# Side-chain swaps in an antibody Fv against a bacterial carrier domain

The target was a bacterial carrier domain-containing protein, or possibly one domain of it. The antibody's site centred on the last helix and its neighbouring loops. All structures and binding effects described here were computed, not measured.

Target sequence: MIFEKLLTVFREVFLDEDLQIDGSTTAQDIPGWDSFVHVTLMVKVEETFGVQFDDDEIGGLADVGELQQLIAGKLG

Starting Fv: VH: QVQLVQSGAEVKKPGASVKVSCKASGYTFTDFAIHWVRQAPGQGLEWIGKIYPDSGKAHFNQKFEDRATLTVDRSTSTVYMELSSLRSEDTAVYYCAKPYGWGFAYWGQGTTVTVSS VL: DIQMTQSPSSLSASVGDRVTITCRTSGNIGRQLAWYQQKPGKAPKLLIYNADSLADAVPSRFSGSGSGTDYTLTISSLQPEDFATYYCQHSYNRTATFGGGTKVEIK

Co-folded model of the target and the binder:
Amino acid sequence: MIFEKLLTVFREVFLDEDLQIDGSTTAQDIPGWDSFVHVTLMVKVEETFGVQFDDDEIGGLADVGELQQLIAGKLG
Amino acid sequence: QVQLVQSGAEVKKPGASVKVSCKASGYTFTDFAIHWVRQAPGQGLEWIGKIYPDSGKAHFNQKFEDRATLTVDRSTSTVYMELSSLRSEDTAVYYCAKPYGWGFAYWGQGTTVTVSS
Amino acid sequence: DIQMTQSPSSLSASVGDRVTITCRTSGNIGRQLAWYQQKPGKAPKLLIYNADSLADAVPSRFSGSGSGTDYTLTISSLQPEDFATYYCQHSYNRTATFGGGTKVEIK
């Protein structure tokens, strides 16, 4: 559930319908994932899941798996 | 409901290896890391590492990087922690845990590993 | 690695007292911090996640606060059942570390 929605968001933000991700995926693994795109990605995630992130939360994520667990904690 | 069920107690000699299992249920197994934490008698909590079940990739406390191995069997929703070259100071209760936000809300029941000659 | 200092290592307090336990880190951990209660022979129980979010079924007398490098657990009115050891735990850069623990004893 969370992962499928998250994959869709990543594909939309990075304009790549064939993009593959998993919990271990980092910003270094996806071309174009800089700090500007990171903020864009987080805004789209907030909209998609109906959650809000603080600046500290946005800046502290090391991989997709951490993003996914943060989303789950906000939803519950 | 989320449950983490671990394998039973182990008694090992110095130099041996131990492999502890953690079977997860009640959630989508591949969505979250499984963490491993130990606690020696009378001591604090010590994080060993985590594994992402979807990729099989693991991250470790540097202290354990040379001796610990984490693996996953997705077909049974089970994670394994193996610790090699055991010493008496490895005697501890070993826990698996699942995150909830930035916290471990769900813990296995613990597996006592005793290393004695 | 991010170092973590939890203080005090122990304290004694009376029922009804306000108790404060602190964790300091050597670098900013982005509020990736949790607090646990542990009683002898039991697995740790999550009290606070995301630095200040109360876990399910945890009494409202427990609260977490802080950001950056300084974090605090507060018990607003200590109860007899709060005798336990408390741990902070950070996550940072895909790793985690527990604080040294604080043993809370009831006078």

Numbering runs sequentially along each chain. Antibody residues are marked VH or VL, and unmarked residues in contact descriptions belong to the target. Initially, CDR-H3 lay along the target helix around Gln69, CDR-H2 met the Asp22 to Ser24 loop, and CDR-L3 reached Ala62 and Asp63. Each round altered the best design so far, called the incumbent.

## Round 1: VH Trp102 to Phe

With this CDR-H3 swap, the Fv was predicted to bind more tightly and became the incumbent. VH Trp102 had packed against Leu61, Glu66 and Gln69. Phe kept the first two and traded Gln69 for Leu70, suggesting that a smaller, wholly nonpolar ring sat better between the two leucines.

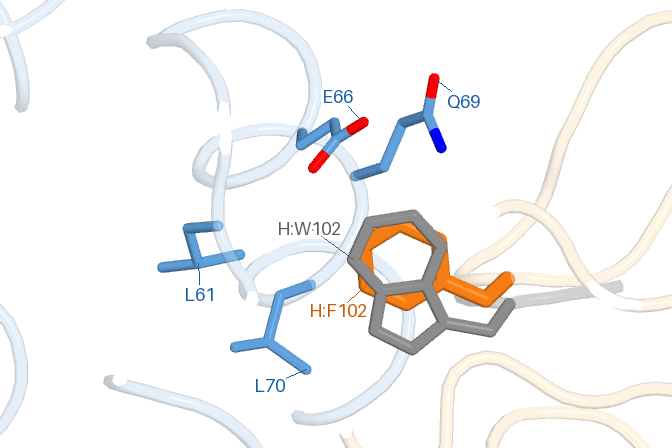
VH Trp102 to Phe beside target Leu61, Glu66, Gln69 and Leu70, with the old side chain gray, the new one orange and target residues blue. Here and below, any dashes link polar atoms that lie close in one sampled model; a bond that most other predictions lack is treated as absent in the text.

## Round 2: VH Tyr100 to Asp

Predicted binding was greatly reduced, and the swap was dropped. In CDR-H3, VH Tyr100 had rested on Gly73 and Gly76 and hydrogen-bonded to the Gly76 backbone. The variant yielded no reliable pose. Glycines leave flat, exposed backbone, which a short carboxylate probably covered less well than a ring.

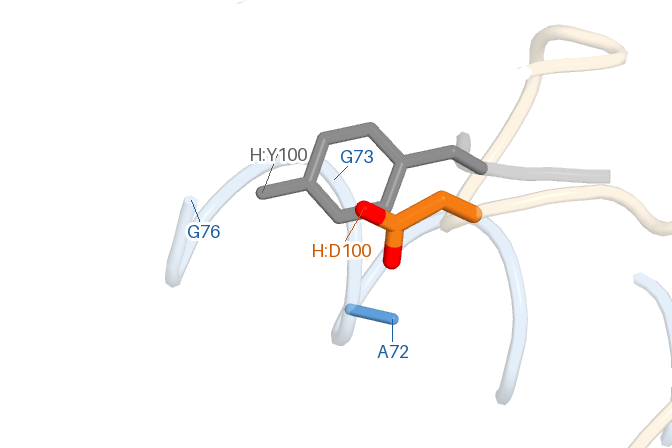
VH Tyr100 to Asp, laid onto the earlier pose, near target Ala72, Gly73 and Gly76.

## Round 3: VH Asp31 to Leu, VH Tyr100 to Lys

This pair came out far behind in the prediction and was discarded. The model could not place it with confidence. VH Asp31, in CDR-H1, had bonded to Gln68 through its backbone, which Leu could in principle also do. Losing the ring at VH 100 was thus the likelier cause, though unproven.

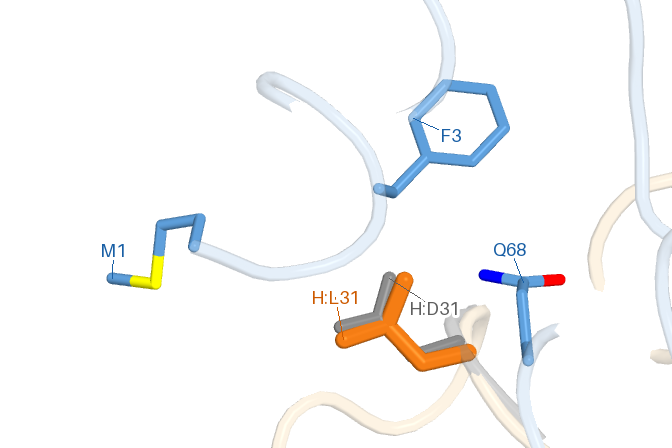
VH Asp31 to Leu near target Met1, Phe3 and Gln68.

## Round 4: VH Tyr52 to Phe, VH Asp54 to Ala

These CDR-H2 swaps made a much poorer predicted binder, so the incumbent stayed. Without its hydroxyl, VH 52 still packed on Gly23 and Ser24 but lost Gly65 and the hydrogen bond to Asp63. VH Ala54 removed a negative charge near Asp22 but gave up a bond to the Gly23 backbone. Those polar losses plausibly outweighed the relief from repulsion.

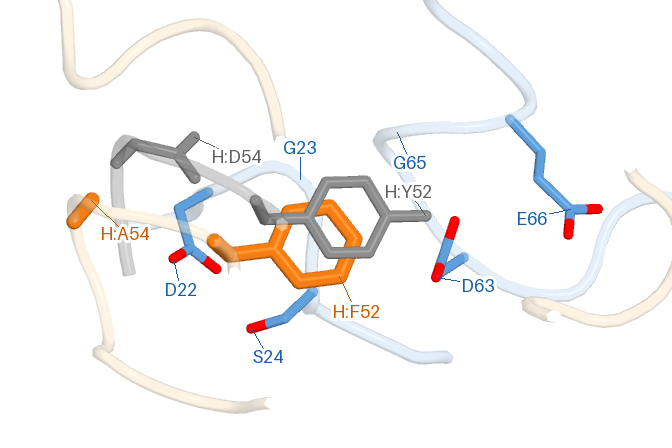
VH Tyr52 to Phe and VH Asp54 to Ala among target Asp22, Gly23, Ser24, Asp63, Gly65 and Glu66.

## Round 5: VH Tyr100 to Trp, VL Tyr49 to Arg, VL Asn93 to Gly

Predicted binding improved, and all three swaps were carried forward. The larger VH Trp100 packed on Ile2 and Ala72, bonded to the backbones of Ala72 and Gly76, and met Gln69 through its own backbone. In the framework, VL 49 moved its packing and hydrogen bond from Gly73 to Gly76, where Arg might suit the chain's terminal carboxylate. In CDR-L3, a glancing contact from VL Asn93 became a backbone bond from Gly to Glu66. No single swap could be credited.

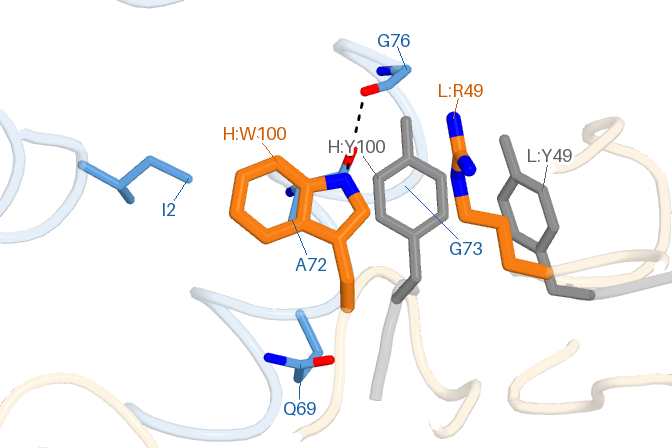
VH Tyr100 to Trp and VL Tyr49 to Arg near target Ile2, Gln69, Ala72, Gly73 and Gly76.

## Round 6: VH Trp100 to Leu, VL Arg94 to Asn

The variant was predicted to bind more weakly and was set aside. VH Leu100 still touched Ala72 but lost Ile2 and both bonds to the target backbone, consistent with a smaller side chain lacking a donor. VL Asn94 exchanged packing on Ala62 and Asp63 for a hydrogen bond to Asp63. Either swap could have contributed.

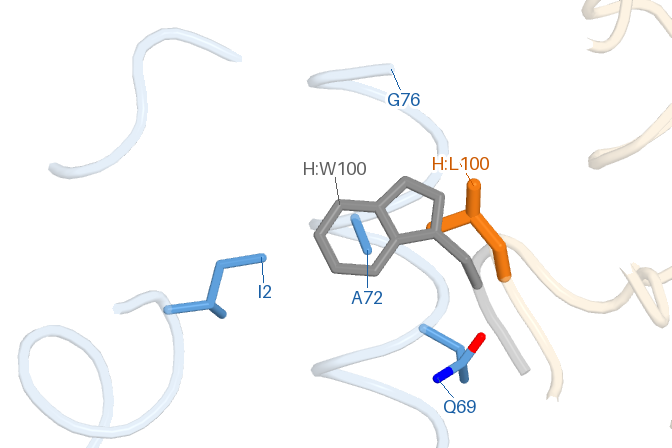
VH Trp100 to Leu near target Ile2, Gln69, Ala72 and Gly76.

## Round 7: VL Tyr92 to Arg

Predicted binding was essentially unchanged, and the incumbent kept Tyr. Both residues packed on Gly60, so this CDR-L3 contact apparently did not require a ring.

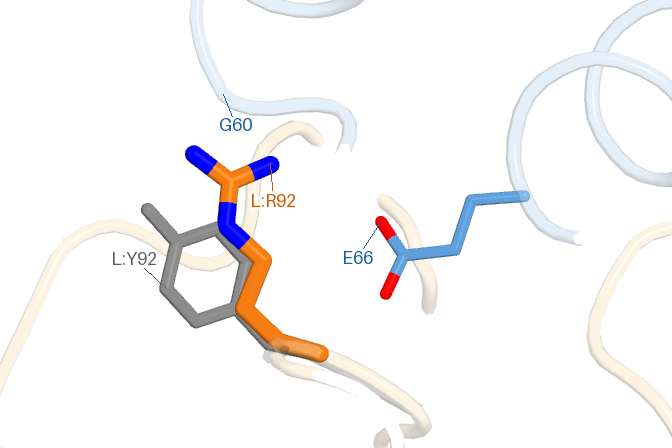
VL Tyr92 to Arg near target Gly60 and Glu66.

## Round 8: VH Tyr52 to Arg, VL Tyr92 to Phe, VL Gly93 to Gln

The trio was a far poorer predicted binder and was rejected. No dependable pose emerged to explain why. The swaps put at risk the fit of VH Tyr52 against Gly23, Ser24 and Asp63, and the backbone bond from VL Gly93 to Glu66. VL Phe92 was the mildest change chemically.

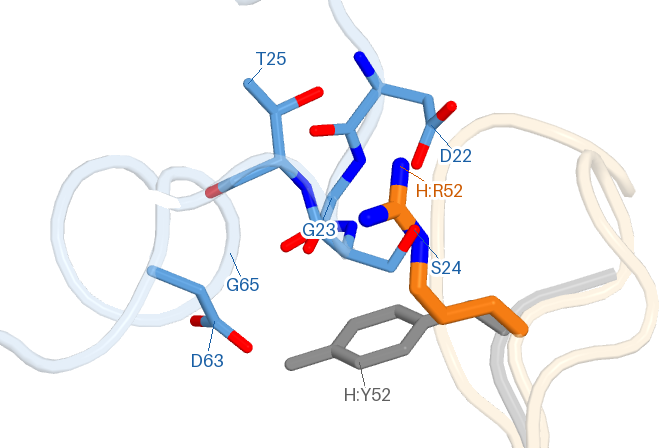
VH Tyr52 to Arg, laid onto the earlier pose, near target Asp22, Gly23, Ser24, Asp63 and Gly65.

## Round 9: VH Asp54 to Gln, VL Tyr92 to Glu

This design came out behind in the prediction and was not kept. VH Gln54 stayed against Asp22 without the like charge. However, VL Glu92 lost Gly60, and the neighbouring VL Gly93 lost its bond to Glu66. A carboxylate may have been unwelcome on this acidic face.

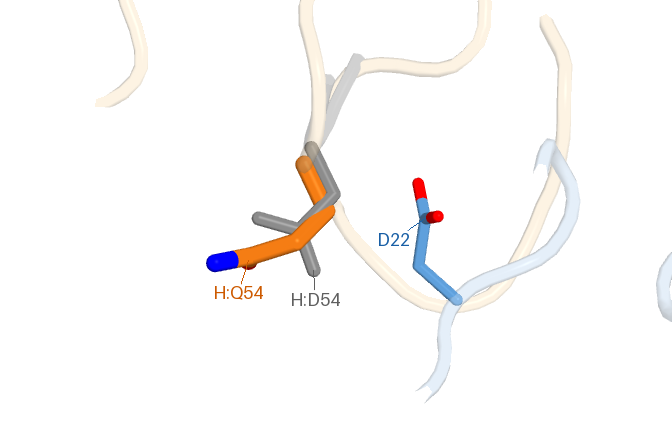
VH Asp54 to Gln beside target Asp22.

## Round 10: VH Ser55 to Gly, VH Trp100 to Phe, VL Asn50 to Gln

Predicted binding fell sharply, leaving the incumbent in place. VH Gly55 had no hydroxyl to bond with Ser24. VH Phe100 packed on Ala72 and Gly76 but lost Ile2 and the hydrogen bonds Trp had made. In CDR-L2, VL Gln50 only brushed the target where Asn had packed on Gly73. The losses may have added up.

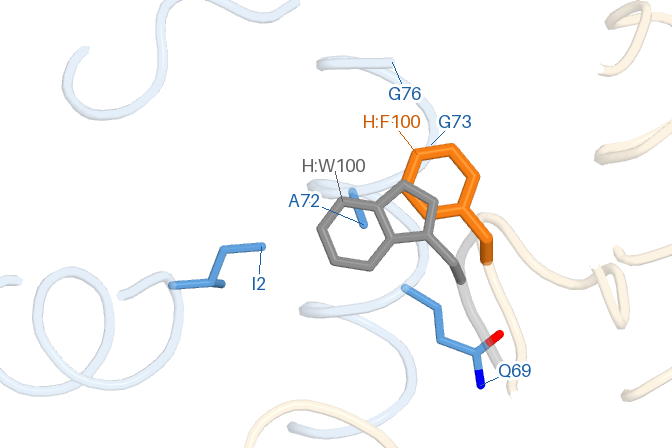
VH Trp100 to Phe near target Ile2, Gln69, Ala72, Gly73 and Gly76.

## Round 11: VH Ser55 to Asn, VH Pro99 to Asp, VL Tyr92 to Phe

The Fv was predicted to bind much more weakly, and the swaps were abandoned. Its placement was too uncertain to read contacts from. VH Ser55 had bonded to Ser24, VH Pro99 had packed on Gln69, and VL Tyr92 on Gly60. Replacing proline could also have loosened CDR-H3.

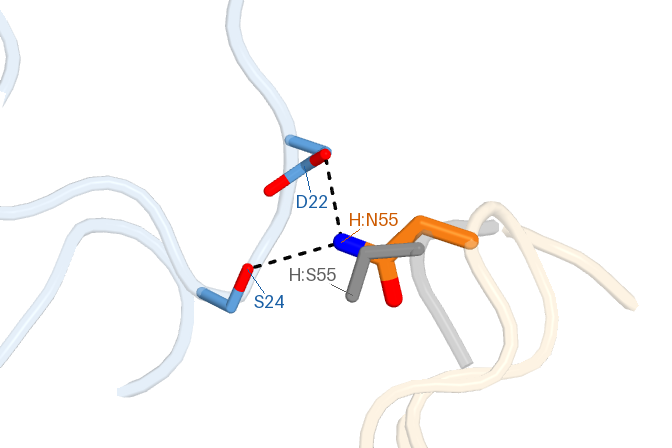
VH Ser55 to Asn near target Asp22 and Ser24.

## Round 12: VH Trp100 to Gln, VL Arg49 to Tyr

The pair finished far behind the incumbent in the prediction and was dropped. VH Gln100 merely grazed Gly76, while VL Tyr49 returned to Gly73 without a hydrogen bond. VH Phe102 also lost its hold on Gln69, suggesting that the disturbance spread along CDR-H3.

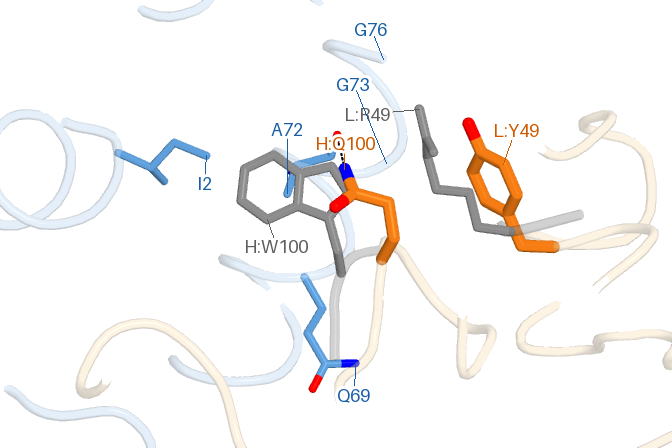
VH Trp100 to Gln and VL Arg49 to Tyr near target Ile2, Gln69, Ala72, Gly73 and Gly76.

## Round 13: VH Ser55 to Asn

Alone, this swap greatly reduced predicted binding and was rejected. The bond to Ser24 vanished and the Fv took a different pose, with VH Asn55 bonding to the backbones of Glu47 and Thr48. The original site seemed to favor a small hydroxyl here, and this swap might have sufficed to explain round 11.

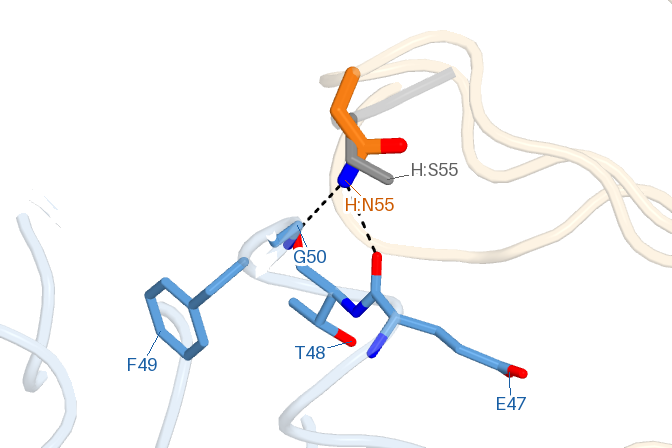
VH Ser55 to Asn, with the old binder laid onto the new pose, near target Glu47, Thr48, Phe49 and Gly50.

## Round 14: VH Asp54 to Glu, VL Thr95 to Leu

The result was a better predicted binder and became the incumbent. VH Glu54 still packed on Asp22, but its longer side chain may have held the charge farther away. VL 95, in CDR-L3, made no lasting contact as either residue, and VL Arg31 lost a salt bridge to target Asp54. The contacts did not clearly explain the gain.

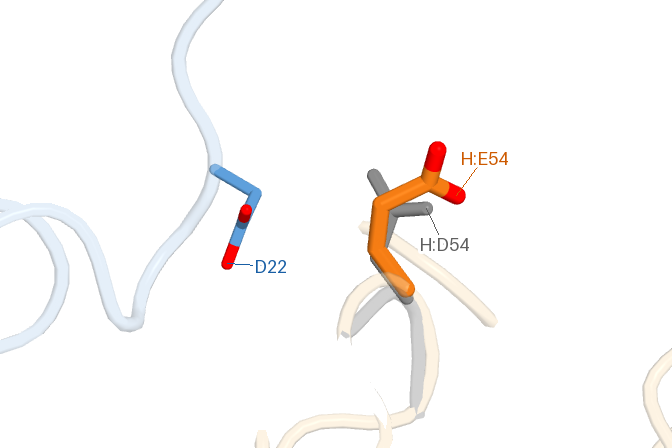
VH Asp54 to Glu beside target Asp22.

## Round 15: VH Thr28 to Ser

The prediction showed about the same binding, so Thr stayed. Neither side chain at this CDR-H1 position touched the target consistently.

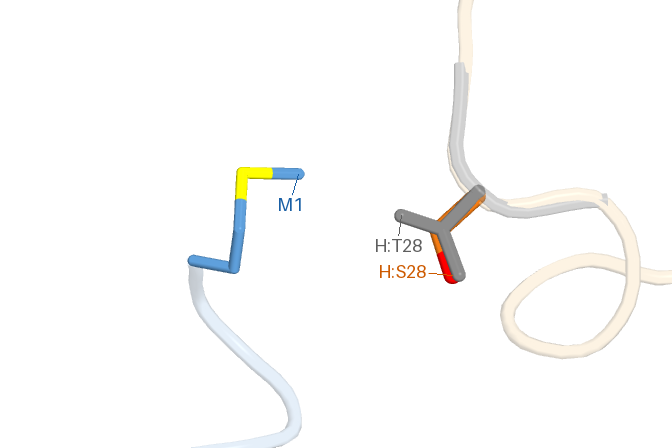
VH Thr28 to Ser near target Met1.

## The final design and what the target favors

The round 14 design was best overall, a far better predicted binder than the start, with a confidently modelled interface. It carried VH Glu54, Trp100 and Phe102, and VL Arg49, Gly93 and Leu95.

Final Fv: VH: QVQLVQSGAEVKKPGASVKVSCKASGYTFTDFAIHWVRQAPGQGLEWIGKIYPESGKAHFNQKFEDRATLTVDRSTSTVYMELSSLRSEDTAVYYCAKPWGFGFAYWGQGTTVTVSS VL: DIQMTQSPSSLSASVGDRVTITCRTSGNIGRQLAWYQQKPGKAPKLLIRNADSLADAVPSRFSGSGSGTDYTLTISSLQPEDFATYYCQHSYGRLATFGGGTKVEIK

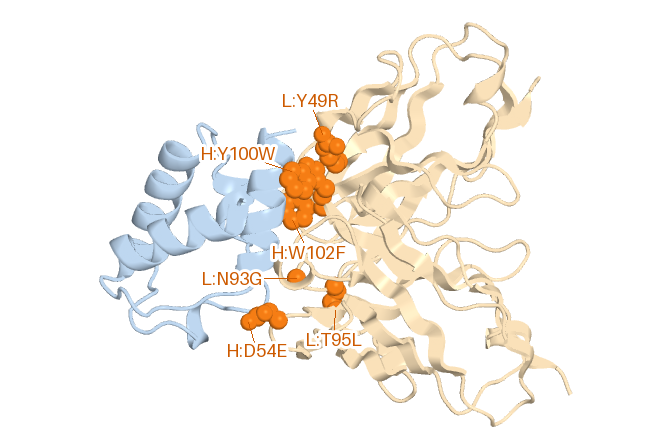
The final complex, with the target pale blue, the binder pale orange and side chains that differ from the start as orange spheres.

The predictions favored an aromatic CDR-H3 along the target's last helix: Phe at VH 102 against Glu66, Gln69 and Leu70, and a large ring with a hydrogen-bond donor at VH 100, reaching Ile2, Ala72 and Gly76. In CDR-H2, they favored keeping VH Tyr52 for Asp63 and VH Ser55 for Ser24. VL Arg49 at Gly76, VL Gly93 at Glu66 and VH Glu54 at Asp22 belonged to favored combinations but were never tested alone. VH 28 tolerated Ser, and VL 92 tolerated Arg.

The clearest things to avoid, by these predictions, were Asp at VH 100 and Asn at VH 55. Combinations that removed Tyr from VH 52, put Lys, Leu, Phe or Gln at VH 100, or placed Glu at VL 92 were also disfavored.